Client: A tryptophan at the end of a helix, with acidic residues nearby, marks this site on an acyl carrier protein from Cyanophyceae.

The target is: MAKENIQVGANASDTESTSKTPTEVQQWLKNYVAELMEVAPETIDIGIPFDRYGLDSSAAIGLTGDLEDWLGIELDPTLLYDYPTIKALTQYLTTTVIAK

My starting antibody Fv is: VH: EVQLQESGPSLVKPSQTLSLTCSVTGDSVTSGKSSWIRKFPGNKLEYMGYIRSVDFTLYHPSLKSRISITRDTSKNQYYLQLNSVTTEDTATYYCARDSLDYWGQGTSVTVSS VL: DIVLTQSPATLSVTPGDSVSLSCRASQSISKYLHWYQQKSHESPRLLIKYASTLESGIPSRFSGSGSGTDFTLSINSVETEDFGMYFCQQNMMPRTTFGGGTKLEIK

How does it sit?

Consultant: All structures and outcomes here are computed, not measured. Numbering runs sequentially along each chain, with HC for heavy and LC for light. HC Lys33, Tyr50 and Arg52 converge on target Asp66, while the LC loops cover target Glu24, Asn31, Glu35 and that tryptophan, Trp70. This Fv is the first template, the best design so far against which each variant is judged.

Client: Is LC p.Ser56Asn expected to keep, gain or lose binding?

Consultant: Likely to keep it. Neither side chain at this CDR-L2 position holds a steady target contact, so the template stays.

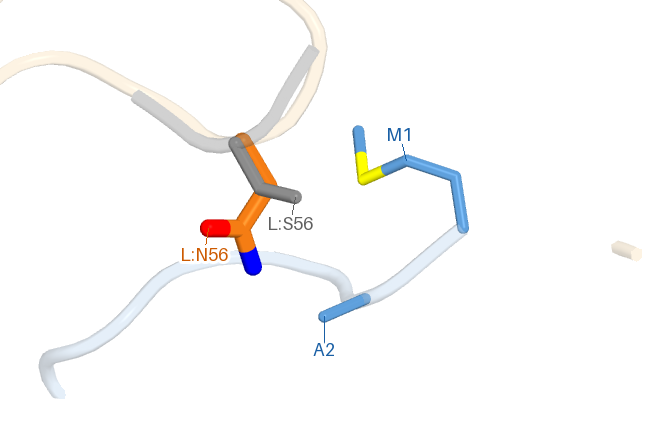
LC p.Ser56Asn with target Met1 and Ala2; close-ups show old side chains gray, new ones orange and target residues blue. Each close-up shows one of several predicted models, with close polar atoms joined by dashes; the discussion ignores those that don't recur across predictions.

Client: Does LC p.Tyr32Gln leave predicted binding better or worse?

Consultant: Neither, so it is not kept. In CDR-L1, tyrosine lies against target Lys20, Glu24 and Trp70 and hydrogen-bonds to Glu24. Glutamine keeps only Trp70 but adds a hydrogen bond to it, apparently an even trade.

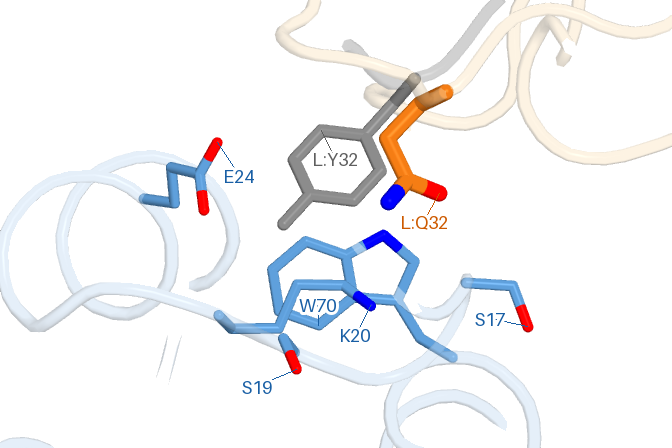
LC p.Tyr32Gln with target Lys20, Glu24 and Trp70.

Client: What does LC p.Lys49Ser do to the modelled strength of the complex?

Consultant: Strengthens it, and this becomes the template. Neither residue at this framework position steadily touches the target. The pose shifts and LC Arg95 settles against target Glu35, its salt-bridge partner, so the benefit may be indirect.

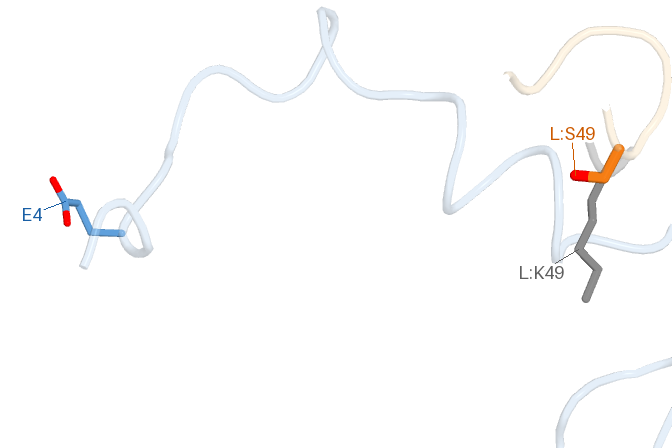
LC p.Lys49Ser with target Glu4.

Client: Is predicted binding lower or higher after HC p.Phe56His?

Consultant: Lower. The CDR-H2 phenylalanine covers target Leu36, Ser58, Ala59 and Gly62. Histidine, in a shifted pose, gains a hydrogen bond to target Tyr32 but loses Leu36 and Ser58. This largely nonpolar patch seems to prefer the larger, greasier ring.

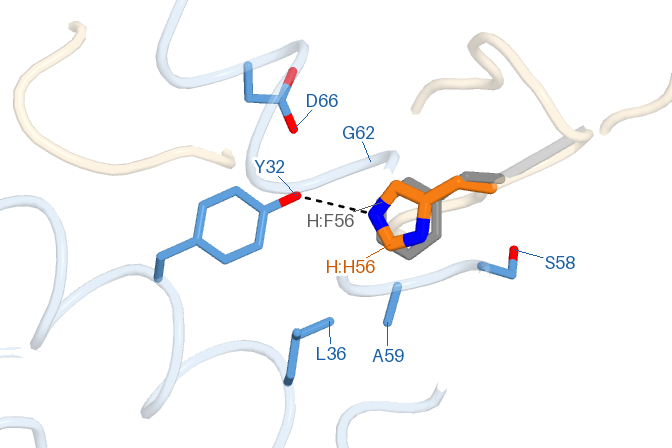
HC p.Phe56His with target Tyr32, Leu36, Ser58, Ala59 and Gly62.

Client: Should LC p.Ser30Asp + p.Pro94Ser keep, gain or lose binding?

Consultant: Likely to lose a great deal, with no reliable pose emerging. LC Ser30 hydrogen-bonds to target Glu24, which an aspartate could repel. LC Pro94 rests on target Asn31, Tyr32 and Glu35, and serine might loosen its CDR-L3 loop. Either edit could be responsible.

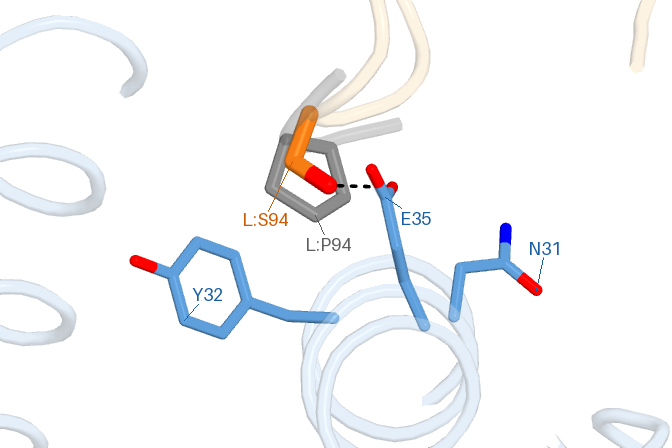
LC p.Pro94Ser with target Asn31, Tyr32 and Glu35.

Client: Tell me whether HC p.Tyr50Ile + LC p.Ser30Thr binds better or worse in the model.

Consultant: Far worse, again without a dependable pose. Isoleucine cannot make the hydrogen bonds of HC Tyr50 to target Tyr32 and Asp66. Threonine retains a hydroxyl for target Glu24 and looks the milder change, but the two effects cannot be separated.

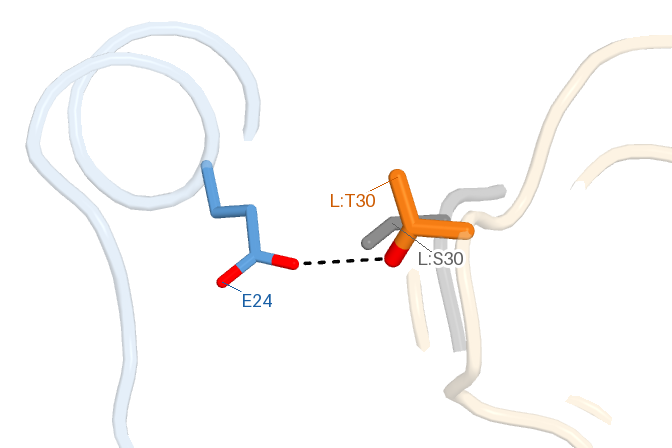
LC p.Ser30Thr with target Glu24.

Client: What is HC p.Leu58Val + LC p.Lys31Arg predicted to do to the complex?

Consultant: Weaken it. HC Leu58 leans on target Glu35, which the shorter valine hardly reaches. LC Lys31 only grazes the target, whereas arginine hydrogen-bonds to the backbone of target Thr18 and Ser19 and pairs with Glu24. It also approaches the like-charged Lys20. That repulsion, the lost packing or the shifted pose may outweigh the new bonds.

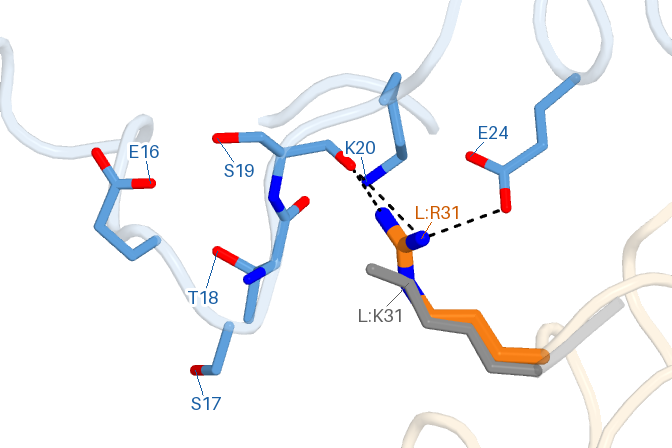
LC p.Lys31Arg with target Thr18, Ser19, Lys20 and Glu24.

Client: Is expected binding lower or higher with HC p.Arg52Tyr?

Consultant: Much lower, and no trustworthy pose remains. This CDR-H2 arginine forms salt bridges with target Asp66 and Asp69 and hydrogen-bonds to the Gly65 backbone. Neutral tyrosine cannot balance two carboxylates, which suggests the arginine is an anchor.

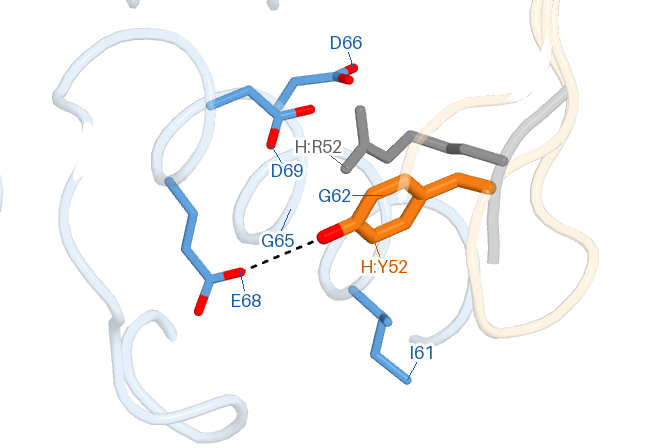
HC p.Arg52Tyr with target Gly65, Asp66 and Asp69.

Client: Would you expect HC p.Ser99Gln + LC p.Met93Ser to keep, gain or lose binding?

Consultant: Likely to gain, and both edits enter the template. HC Ser99 in CDR-H3 has no steady partner, but the longer glutamine reaches and hydrogen-bonds to target Asp69 as the pose shifts. LC Ser93 touches target Asn31 as methionine does. The new bond is a plausible cause, though neither edit is tested alone.

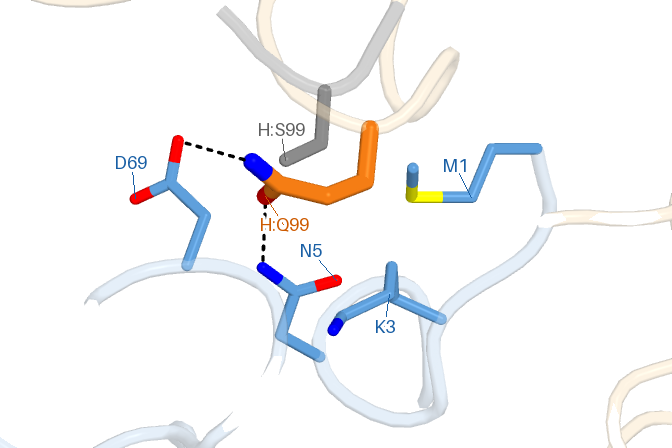
HC p.Ser99Gln with target Met1, Lys3, Asn5 and Asp69.

Client: Does HC p.Gln99Asp + LC p.Ser49Ile + LC p.Thr96Ala come out better or worse?

Consultant: Neither; predicted binding looks about equal and the template stands. In a shifted pose, HC Asp99 gives up the hydrogen bond and only brushes target Asp69. LC Ile49 grazes target Ala12, and LC position 96 has no steady contact either way. So the Asp69 bond may be dispensable, unless the other edits compensate.

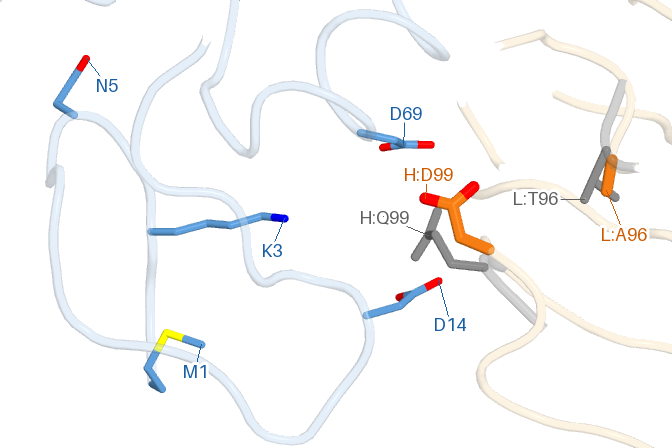
HC p.Gln99Asp + LC p.Thr96Ala with target Met1, Lys3, Asp14 and Asp69.

Client: What does HC p.Gln99Asn + LC p.Tyr32Asn + LC p.Thr96Leu do to computed strength?

Consultant: Raises it, and all three carry forward. LC Asn32 hydrogen-bonds to both target Glu24 and Trp70, where tyrosine bonds only to the first. HC Asn99 trades target Asp69 for Met1, and LC Leu96 still lacks a steady contact. The pose moves, costing the hydrogen bonds from LC Ser30 to Glu24 and LC Asn91 to Trp70. The small bridging amide may help, but the credit belongs to the set.

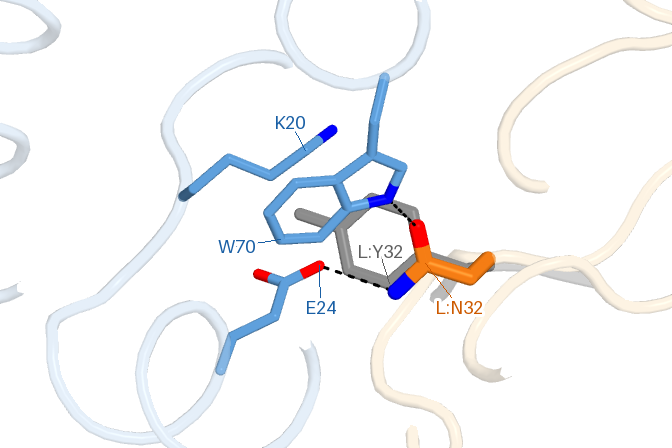
LC p.Tyr32Asn with target Lys20, Glu24 and Trp70.

Client: Is modelled binding lower or higher after HC p.Ser53Arg?

Consultant: Essentially the same, so serine stays. Arginine lies more fully against target Ile61, while neighboring HC Arg52 gains contact with target Gly62 but loses its bond to the Gly65 backbone. These changes may cancel.

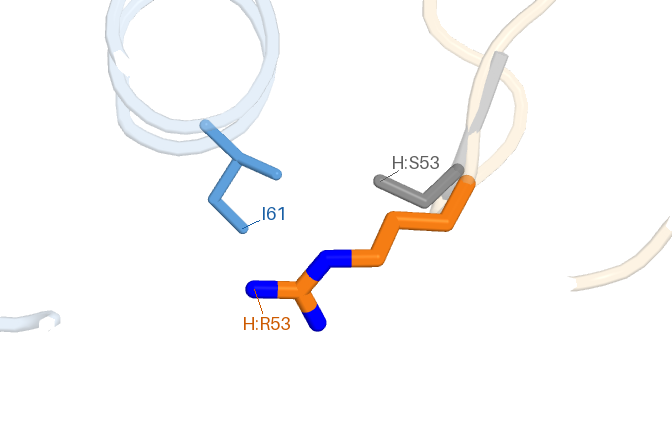
HC p.Ser53Arg with target Ile61.

Client: Is LC p.Asn32Arg expected to keep, gain or lose binding?

Consultant: Likely to lose it heavily. Arginine replaces the asparagine's bonds with a salt bridge to target Glu24 and a bond to the Trp70 backbone, but brings positive charge close to target Lys20 and shifts the pose. Tyrosine is tolerated here, so charge seems a likelier problem than size alone.

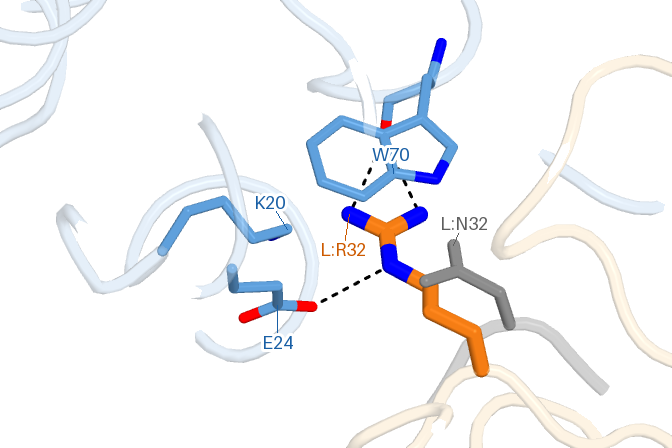
LC p.Asn32Arg with target Lys20, Glu24 and Trp70.

Client: Is HC p.Leu58Ile + HC p.Asp101Gly + LC p.Asn91Ile predicted to bind better or worse?

Consultant: Far worse. The pose changes, and HC Ile58 leaves target Glu35 for Tyr32 and Leu36. HC position 101 has no steady contact before or after, and LC position 91 only skims target Trp28 and Trp70 either way. These contacts do not explain so large a drop.

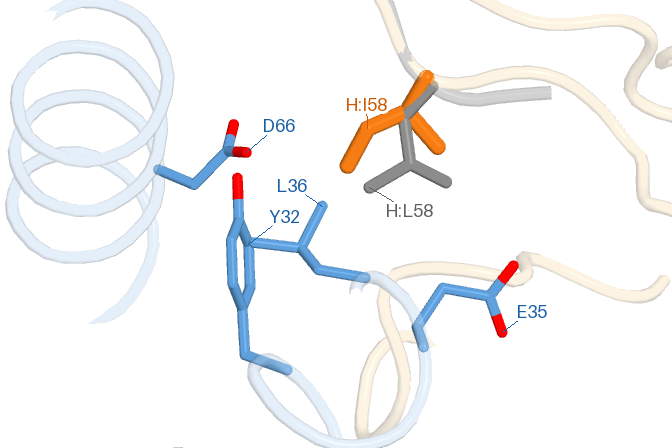
HC p.Leu58Ile with target Tyr32, Glu35, Leu36 and Asp66.

Client: What does LC p.Ser49Ile alone do to the predicted complex?

Consultant: Nothing notable, so it is not adopted. Serine just reaches target Ala2 and isoleucine has no lasting contact. The earlier gain here may therefore owe more to removing lysine than to adding serine.

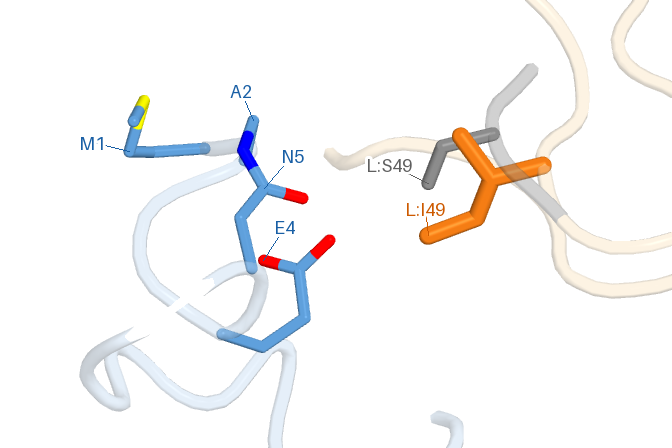
LC p.Ser49Ile with target Met1, Ala2, Glu4 and Asn5.

Client: Is computed binding lower or higher after LC p.Asn32Trp + p.Ser49Phe + p.Pro94Arg?

Consultant: Far lower. LC Trp32 keeps a hydrogen bond to target Glu24 but not to Trp70, and LC Phe49 meets target Ile6. LC Arg94 bonds to target Tyr32 and Glu35 but leaves Asn31. As the pose shifts, HC Lys33 loses its salt bridge to target Asp66, HC Tyr50 its bond to target Tyr32, and HC Val54 its contact with target Ile61. Together, the three bulky residues may pry the HC away.

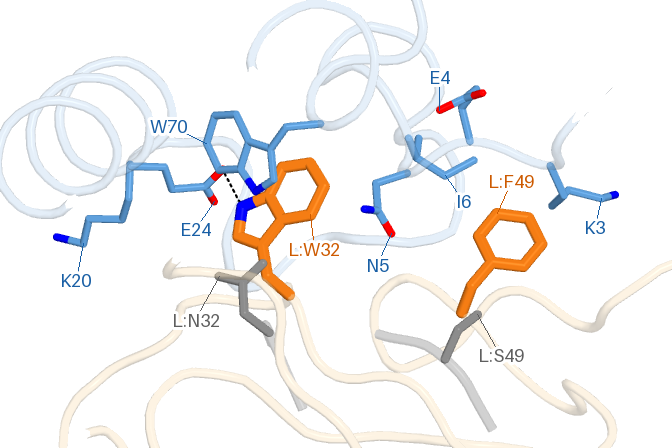
LC p.Asn32Trp + p.Ser49Phe with target Ile6, Lys20, Glu24 and Trp70.

Client: Which design is best overall?

Consultant: The one carrying HC p.Ser99Asn and LC p.Tyr32Asn + p.Lys49Ser + p.Met93Ser + p.Thr96Leu. It is predicted to bind far better than the start, with a confidently modelled interface.

Its sequence is: VH: EVQLQESGPSLVKPSQTLSLTCSVTGDSVTSGKSSWIRKFPGNKLEYMGYIRSVDFTLYHPSLKSRISITRDTSKNQYYLQLNSVTTEDTATYYCARDNLDYWGQGTSVTVSS VL: DIVLTQSPATLSVTPGDSVSLSCRASQSISKNLHWYQQKSHESPRLLISYASTLESGIPSRFSGSGSGTDFTLSINSVETEDFGMYFCQQNMSPRLTFGGGTKLEIK

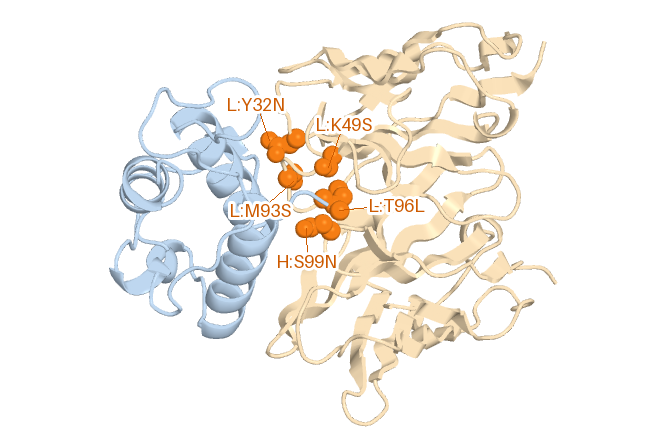
The final complex, with target pale blue, binder pale orange and side chains differing from the start as orange spheres.

Client: So what does this target want?

Consultant: The predictions favor positive charge at its acidic residues: HC Arg52 for target Asp66 and Asp69, with HC Lys33 at Asp66, LC Arg95 at Glu35 and HC Lys64 at Glu38, though only Arg52 is tested. They favor a nonpolar ring at HC 56 over target Leu36 and Ala59, and a neutral hydrogen-bonding residue at LC 32 between target Glu24 and Trp70. LC 49 does better with serine than lysine, and isoleucine matches serine.

On the weaker evidence of combined edits, they favor keeping HC Tyr50, HC Leu58, LC Ser30 and LC Pro94. They disfavor arginine near target Lys20, and bulky additions that gain LC contacts at the expense of the HC's hold on target Asp66.